The target is the SB domain of human Tumor susceptibility gene 101 protein: APLYKQILNLYAEENAIEDTIFYLGEALRRGVIDLDVFLKHVRLLSRKQFQLRALMQKARKTAGLSDLY

The starting binder is an antibody Fv: VH: EVQLVESGGGLVQPGGSLRLSCAASGFTFSDFDMNWVRQAPGKGLEWVGEISKPRHGSTTHYAESVKGRFTISRDDSKNSLYLQMNSLKTEDTAVYYCARFYKPSGPPLSPSDLDDPWGQGTTVTVSS VL: DIVMTQTPLSLSVTPGQPASISCKSSQSLLYSPGVHALNWVLQKPGQSPQRLIYEASNRDSGVPDRFSGSGSGTDFTLKISRVEAEDVGVYYCMQNLIKITFGQGTKLEIK

Predicted structure:
Amino acid sequence: APLYKQILNLYAEENAIEDTIFYLGEALRRGVIDLDVFLKHVRLLSRKQFQLRALMQKARKTAGLSDLY
Amino acid sequence: EVQLVESGGGLVQPGGSLRLSCAASGFTFSDFDMNWVRQAPGKGLEWVGEISKPRHGSTTHYAESVKGRFTISRDDSKNSLYLQMNSLKTEDTAVYYCARFYKPSGPPLSPSDLDDPWGQGTTVTVSS
Amino acid sequence: DIVMTQTPLSLSVTPGQPASISCKSSQSLLYSPGVHALNWVLQKPGQSPQRLIYEASNRDSGVPDRFSGSGSGTDFTLKISRVEAEDVGVYYCMQNLIKITFGQGTKLEIK
Repeated sequence: APLYKQILNLYAEENAIEDTIFYLGEALRRGVIDLDVFLKHVRLLSRKQFQLRALMQKARKTAGLSDLY
Repeated sequence: EVQLVESGGGLVQPGGSLRLSCAASGFTFSDFDMNWVRQAPGKGLEWVGEISKPRHGSTTHYAESVKGRFTISRDDSKNSLYLQMNSLKTEDTAVYYCARFYKPSGPPLSPSDLDDPWGQGTTVTVSS
Repeated sequence: DIVMTQTPLSLSVTPGQPASISCKSSQSLLYSPGVHALNWVLQKPGQSPQRLIYEASNRDSGVPDRFSGSGSGTDFTLKISRVEAEDVGVYYCMQNLIKITFGQGTKLEIK
């Protein structure tokens, strides 16, 4: 069903953002990027994350599923 | 109910070794980073180190005060976190807590994922 | 590492009076718009630590509304509008932006 596929895709995108933020953190710890660069990229990713969480909440409500966010 | 229970504390001489364990229950252990925090008698809280979830390679980071002497590991099949302490010093005397800390970057899978559960602590005394 | 500095380190308060604890970080704790990686932790006598406030201003479940957190960037404040006997303990600010760092702690006592 398209709605459940949308939910799966949104969940996958959330995990990809988490992984990206983790590896940005590793780059910061290794000195490849400084704090300003780290936070700039995290800020961009958090905007996408906010949008994904809003879409997930709407999709899950429409599907009659519990609210995880 | 989320629970973290530390064990393995005791009395050890300077230069000795000790292995602490933390048994986790009530959550999917492999989905979370885990931490050790210690508190010397009459002193404040000091972060010891972390280990990331297996999906992030179980990567470890340590406070400078313990780096090279302490090793954090996890066994996700046993829902267990470990702290191997080597070359112990008197200043390592503390109550040792295991803890799970919420991070904003991870999508919560349930309401309890926002919590910061702590264990009751296990006491390590390094003394002659 | 990010250094966390708390003031005061000790606070003695008459019951029913307000209390205020300051925490300053050596680096901005802004993680994302509206989100700061700053937490407040209470350790009551003889107990394990427990978080009170996460992301600078969000109260944990079961924390009385007399506790409030505020601030941004490098400057953060925990306020207790009316101190009660059950509030005694040591309060720590904690950053989780890069590794984890605690402030020195603020011991709250009843006068």

The site is mostly helical. VH CDR-H2 meets an acidic patch at target E18 and D19, the neighbouring F22 ring, and R29. VH CDR-H3 reaches target Y11, Q49, R53 and the tail at Y69, while VL lies along target L28 to S46.

Numbering runs sequentially along each chain rather than by an antibody scheme. Binder residues carry VH or VL, and unlabelled residues are the target's. All structures and binding outcomes here are predicted, not measured.

The first step changes VH: R to K at position 55, H to R at 56 and P to W at 108. VH R55 engages N15 and D19, VH H56 lies against E18, D19 and F22, and VH P108 rests on Y69. With these mutations, the Fv is predicted to bind far more loosely. No reliable pose emerges, so the cause is unclear, and the starting design remains the baseline, the best design so far.

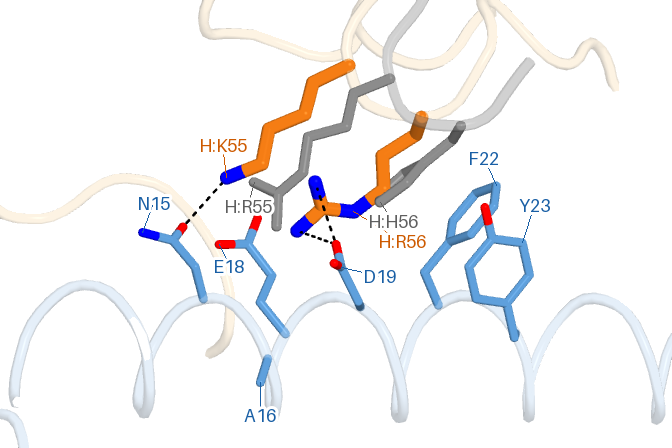
VH R to K at 55 and H to R at 56 near N15, E18, D19 and F22, with old side chains gray, new ones orange and target residues blue. The close-ups each come from a single predicted structure, whose polar contacts are dashed; some don't hold up in repeat predictions, and the text doesn't count them.

Next come P to F at VH position 104, Q to I at VL 27 and Y to Q at VL 31. The proline grazes Q49 and R53, VL Q27 touches L35, and VL Y31 touches V42. This variant appears in the model to bind more strongly, and becomes the baseline. VH F104 settles against S46, Q49, F50 and R53, while both new VL side chains make only light contact. The ring plausibly covers surface that proline cannot reach, though this step alone cannot assign credit.

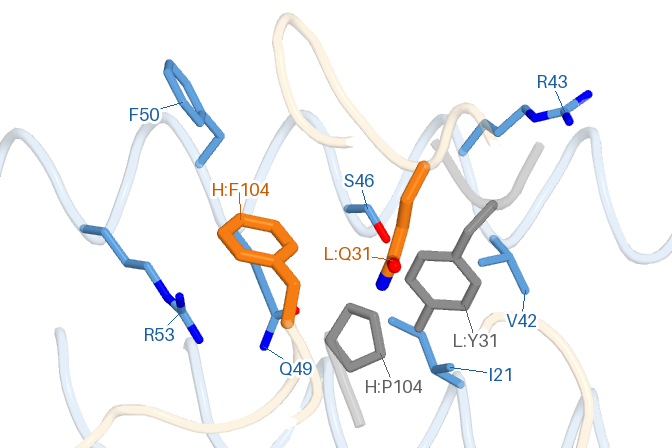
VH P to F at 104 and VL Y to Q at 31, with V42, S46, Q49, F50 and R53.

The next step combines K to G at VH position 53 with three VL mutations: L to E at 30, H to Y at 36 and K to D at 99. VH K53 pairs with E18, the VL L30 backbone bonds to R43, VL H36 has no lasting contact, and VL K99 brushes R29. The resulting sequence is predicted to bind more loosely. VL D99 gains a salt bridge to R29 and the other VL positions behave as before, but VH G53 loses E18, a plausible cost.

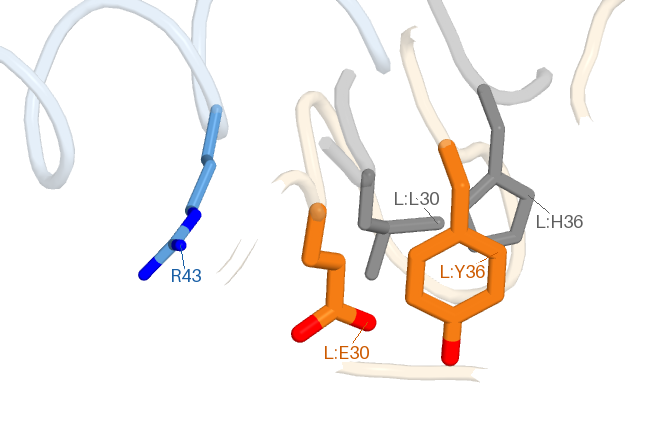
VL L to E at 30 and H to Y at 36, with R43.

Now F goes back to P at VH position 104, removing the ring from S46, Q49, F50 and R53. After this reversion, modelled binding is probably looser. Proline makes a backbone hydrogen bond to R53 but does not replace the packing, which tentatively suggests that the ring contributed to the earlier gain.

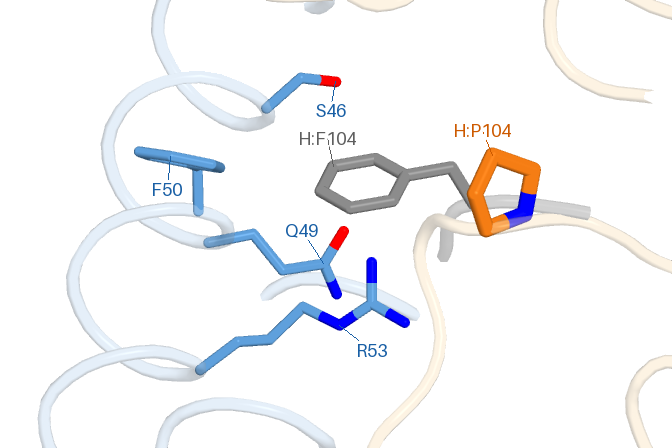
VH F to P at 104, beside S46, Q49, F50 and R53.

Four VH mutations follow: R to L at position 55, H to M at 56, G to R at 106 and P to V at 107. The first two residues engage E18 and D19, the glycine backbone bonds to R53, and the proline touches Y11, E14 and N15. For this set, predicted binding is far looser, with no dependable pose. Taking polar partners away from the acidic patch may contribute, but the CDR-H3 changes could matter as much.

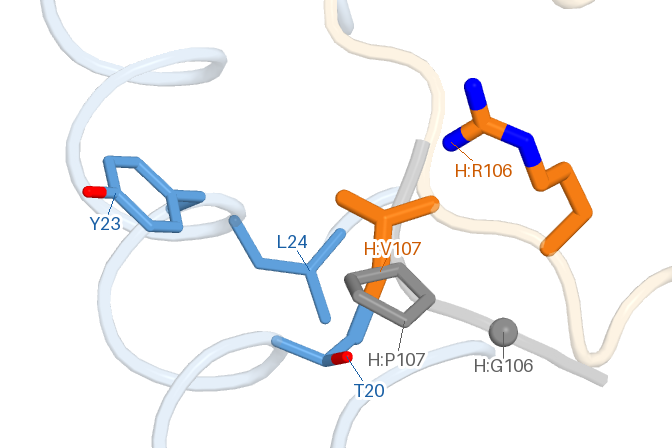
VH G to R at 106 and P to V at 107 near T20, Y23 and L24, with the old binder laid onto the new pose.

Then K to D at VL position 99 is tried alone, where lysine only skims R29. The variant seems, by prediction, to bind about as strongly as the baseline and is not kept. Aspartate forms the R29 salt bridge, perhaps gaining little more than it pays to shed water. The earlier loss in a set containing this mutation therefore probably involves its companions.

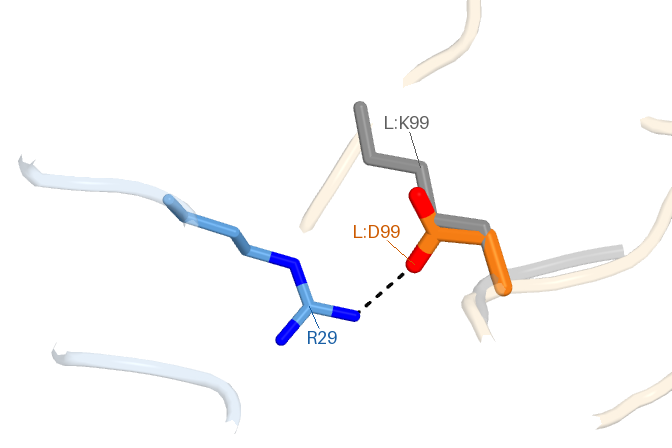
VL K to D at 99, with R29.

The next step takes P to N at VH position 107 and, in VL, I to Y at 27, S to V at 32 and P to M at 33. VH P107 meets Y11, E14 and N15; VL I27 grazes L35 and L39, VL S32 touches S46, and VL P33 touches R47. This sequence is computed to bind far more loosely. Its placement is too uncertain to interpret, although replacing two prolines could unsettle both loops.

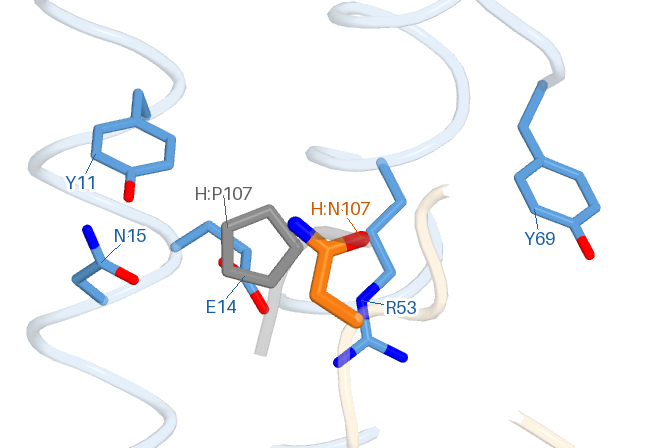
VH P to N at 107, with Y11, E14, N15, R53 and Y69.

Another combination is F to Y at VH position 104, P to K at VH 107 and P to E at VL 33. The old residues lie, respectively, on the F50 patch, on Y11, E14 and N15, and on R47. After these mutations, the Fv is expected to bind as before, so the baseline stands. VH Y104 keeps the ring packing and bonds to the F50 backbone, VH K107 pairs with E18, and VL E33 pairs with R47. Some CDR-H2 packing is lost, possibly offsetting these additions.

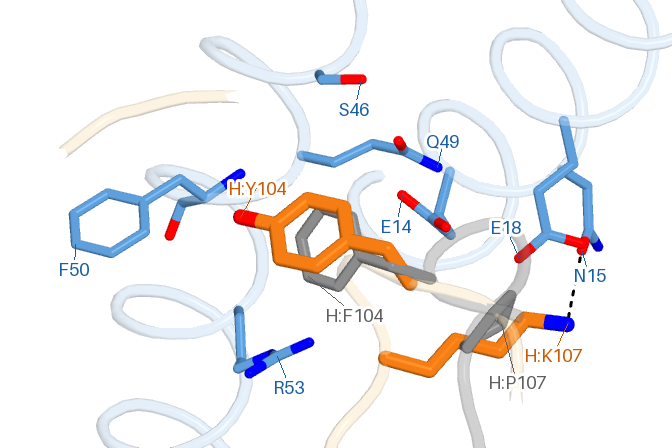
VH F to Y at 104 and P to K at 107, with N15, E18, F50 and R53.

Next, VH takes H to Y at position 56 and P to Y at 107, while VL takes S to Q at 28 and Q to Y at 31. VH H56 covers E18, D19 and F22, VH P107 sits by Y11, the VL S28 backbone bonds to R43, and VL Q31 skims V42, R43 and S46. Here the prediction is much looser binding. VH Y56 retains D19 and F22 and VL Y31 meets V42, but VH Y107 lies against M56, Q57, R60 and L68, and VL Q28 loses the R43 bond. A displaced CDR-H3 may be part of the cost.

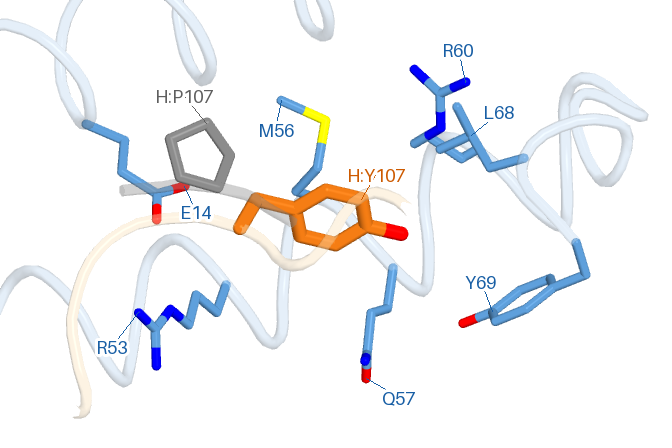
VH P to Y at 107, with E14, M56, Q57, R60 and L68.

Within VH, the next mutations are H to W at position 56, F to D at 104 and S to K at 105. Histidine sits on E18, D19 and F22, phenylalanine covers the F50 patch, and serine brushes E18, Q49 and R53. The modelled variant appears to bind far less strongly than the baseline. VH W56 still reaches F22, while VH D104 pairs with R53 and VH K105 with E18. The new salt bridges may be poor compensation for the lost aromatic packing.

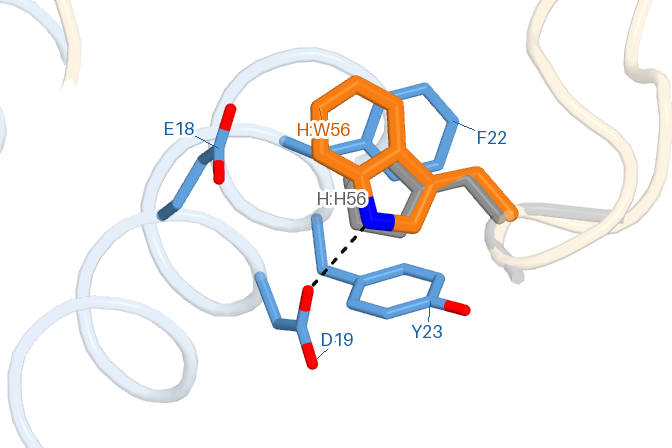
VH H to W at 56, with E18, D19, F22 and Y23.

Then come S to Y at VH position 52, P to I at VH 108 and L to R at VL 97. Serine rests on F22, proline rests on Y69, and leucine just reaches L39. The sequence carrying these is predicted to bind far more loosely. Tyrosine might crowd F22, but there is no trustworthy pose in which to check that.

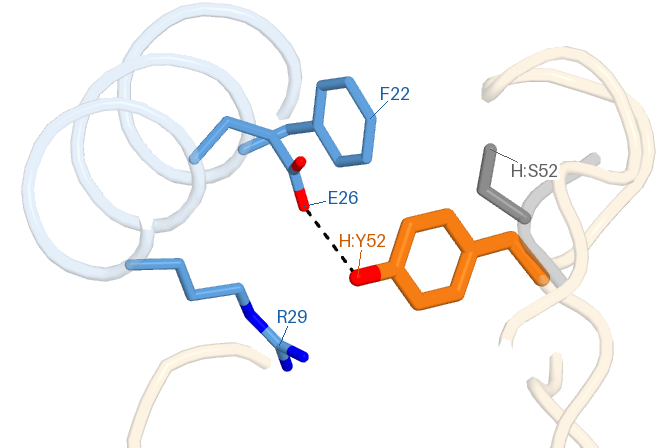
VH S to Y at 52, with F22, E26 and R29.

The following step makes G to Q at VH position 106, S to D at VH 110, K to D at VL 99 and I to P at VL 100. The glycine backbone bonds to R53, the lysine grazes R29, and the other two have no persistent contact. After these changes, the Fv is expected to bind more tightly, and all four enter the baseline. VH Q106 lies against E18, VH D110 brushes L68, VL D99 pairs with R29, and VL P100 makes no stable contact. Since VL D99 was neutral alone, the gain presumably needs at least one of the others, perhaps through packing or loop shape.

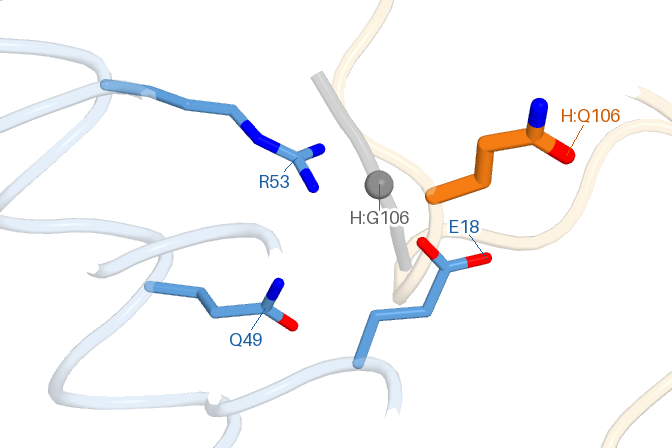
VH G to Q at 106, with E18, Q49 and R53.

A single mutation follows, E to Y at VH position 50, where glutamate forms a salt bridge with R29. With tyrosine there, predicted binding is far looser. A hydrogen bond to R29 remains, but the charge pairing is gone and contacts shift in CDR-H2 and CDR-H3. Lost charge, added bulk or both could be responsible.

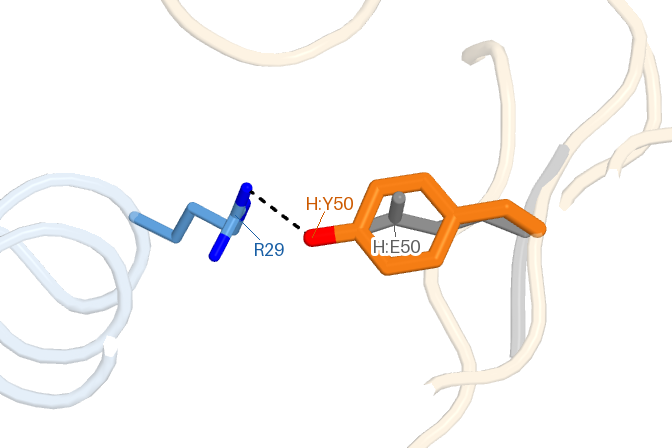
VH E to Y at 50, with R29.

Next in VH are K to F at position 53, H to F at 56 and P to W at 108. Lysine pairs with E18, histidine contacts E18, D19 and F22, and proline touches R53 and Y69. This variant looks, computationally, to bind far less strongly than the baseline. It finds no convincing pose; the large rings may simply be hard to accommodate.

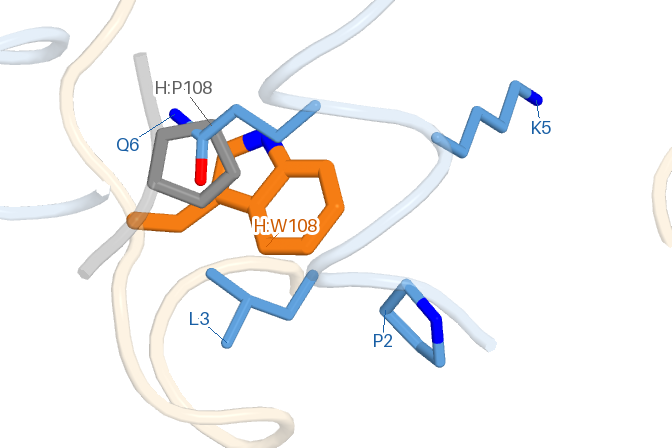
VH P to W at 108 near P2, L3, K5 and Q6, with the old binder laid onto the new pose.

Now H goes to V at VH position 56, replacing a ring that lies on E18, D19 and F22 and hydrogen-bonds to D19. The valine sequence is predicted to bind slightly more tightly and becomes the baseline. VH V56 nestles against D19, F22 and Y23, and VH R55 gains a salt bridge to E18. The histidine's hydrogen bond seems dispensable when a compact nonpolar group fits beside the aromatics.

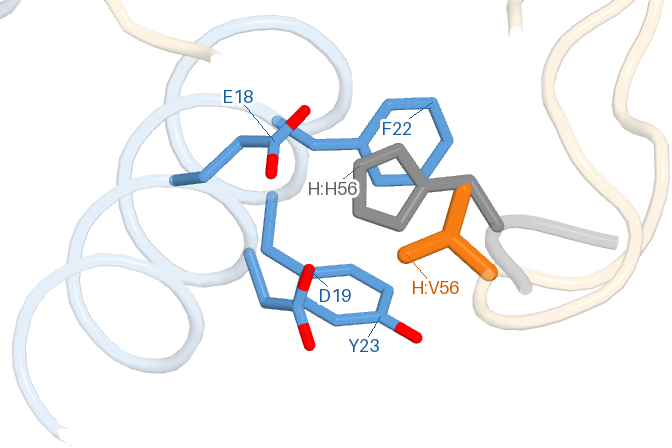
VH H to V at 56, with E18, D19, F22 and Y23.

The next VH set is E to D at position 50, Q to F at 106, L to A at 109 and D to M at 110. The old residues contact R29, E18, Y11 and, faintly, L68, respectively. After these mutations, the Fv is expected to bind far more loosely. VH F106 packs broadly around Y11, L52 and M56, but VH D50 loses R29, VH A109 loses Y11, and VH M110 only skims L68. Aspartate may be too short at position 50, although its effect is not isolated.

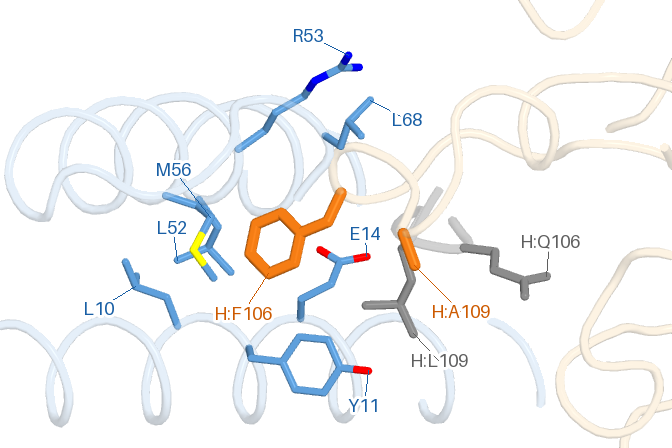
VH Q to F at 106 and L to A at 109 near Y11, L52, M56 and L68, with the old binder laid onto the new pose.

Another step joins V to Y at VH position 56, P to M at VH 108 and D to Y at VL 99. Valine touches D19, F22 and Y23, proline touches Y69, and aspartate pairs with R29. For this combination, computed binding is much looser. VH Y56 hydrogen-bonds to D19 and VH M108 keeps Y69, but VL Y99 hardly reaches R29. VH S52 and VH R55 also lose contacts, suggesting that the larger ring disturbs CDR-H2.

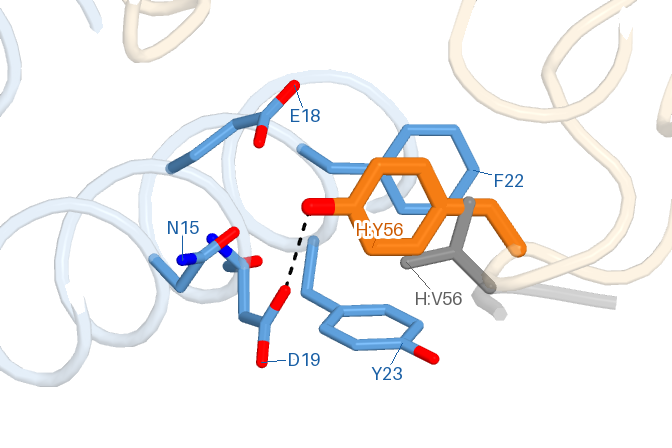
VH V to Y at 56, with N15, E18, D19, F22 and Y23.

Then VH takes V to A at position 56 and S to R at 105, while VL takes S to E at 28 and P to E at 33. VH V56 meets D19, F22 and Y23, VH S105 meets E18 and Q49, VL S28 bonds to R43, and VL P33 rests on R47. The variant appears in the model to bind far less strongly than the baseline. The new charges look complementary on paper, but no settled pose is available to explain the result.

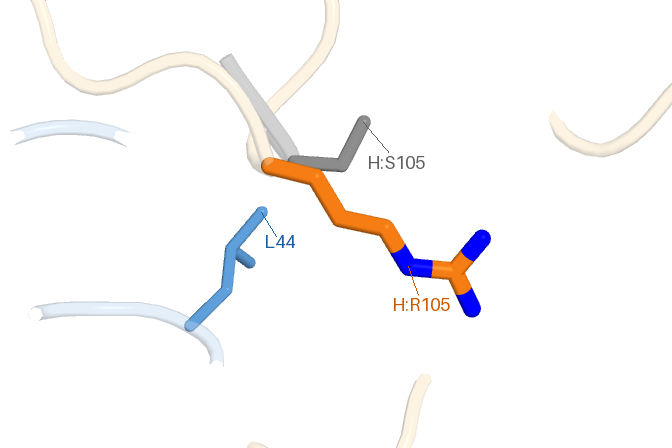
VH S to R at 105 near L44, with the old binder laid onto the new pose.

The best design overall carries VH V56, F104, Q106 and D110 together with VL I27, Q31, D99 and P100. It has a confidently modelled interface and is predicted to bind far more tightly than the start.

Its sequence is: VH: EVQLVESGGGLVQPGGSLRLSCAASGFTFSDFDMNWVRQAPGKGLEWVGEISKPRVGSTTHYAESVKGRFTISRDDSKNSLYLQMNSLKTEDTAVYYCARFYKFSQPPLDPSDLDDPWGQGTTVTVSS VL: DIVMTQTPLSLSVTPGQPASISCKSSISLLQSPGVHALNWVLQKPGQSPQRLIYEASNRDSGVPDRFSGSGSGTDFTLKISRVEAEDVGVYYCMQNLIDPTFGQGTKLEIK

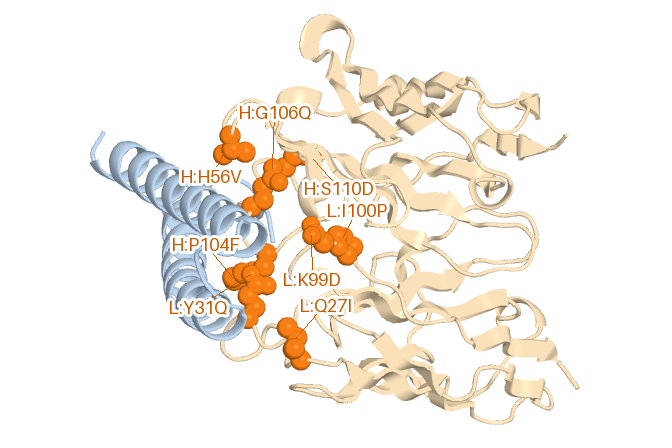
The whole final complex, with the target pale blue, the binder pale orange and side chains that differ from the start as orange spheres.

The predictions favor an aromatic ring at VH 104 against S46, F50 and R53, and a glutamate at VH 50 that reaches R29. They slightly prefer valine to histidine at VH 56, beside F22 and Y23. Single mutations support these choices, though only tentatively at VH 104. Around them, the favored interface sets basic VH K53 and VH R55 against the acidic patch, keeps VH S52 small beside F22, and lays nonpolar VH P107, VH P108 and VH L109 over Y11 and Y69. VL supplies aliphatic packing near L35, F38 and L39, hydrogen bonds to R43 and S46, and another acid at R29.

The predictions argue against trading the VH 104 ring for charge or giving up the VH 50 salt bridge. Bulkier residues at VH 52, 56 and 108 also look risky, though they were tried only in combinations. Extra salt bridges alone do not reliably improve predicted binding; the designs that fare best add close packing while keeping the charge pairs already in place.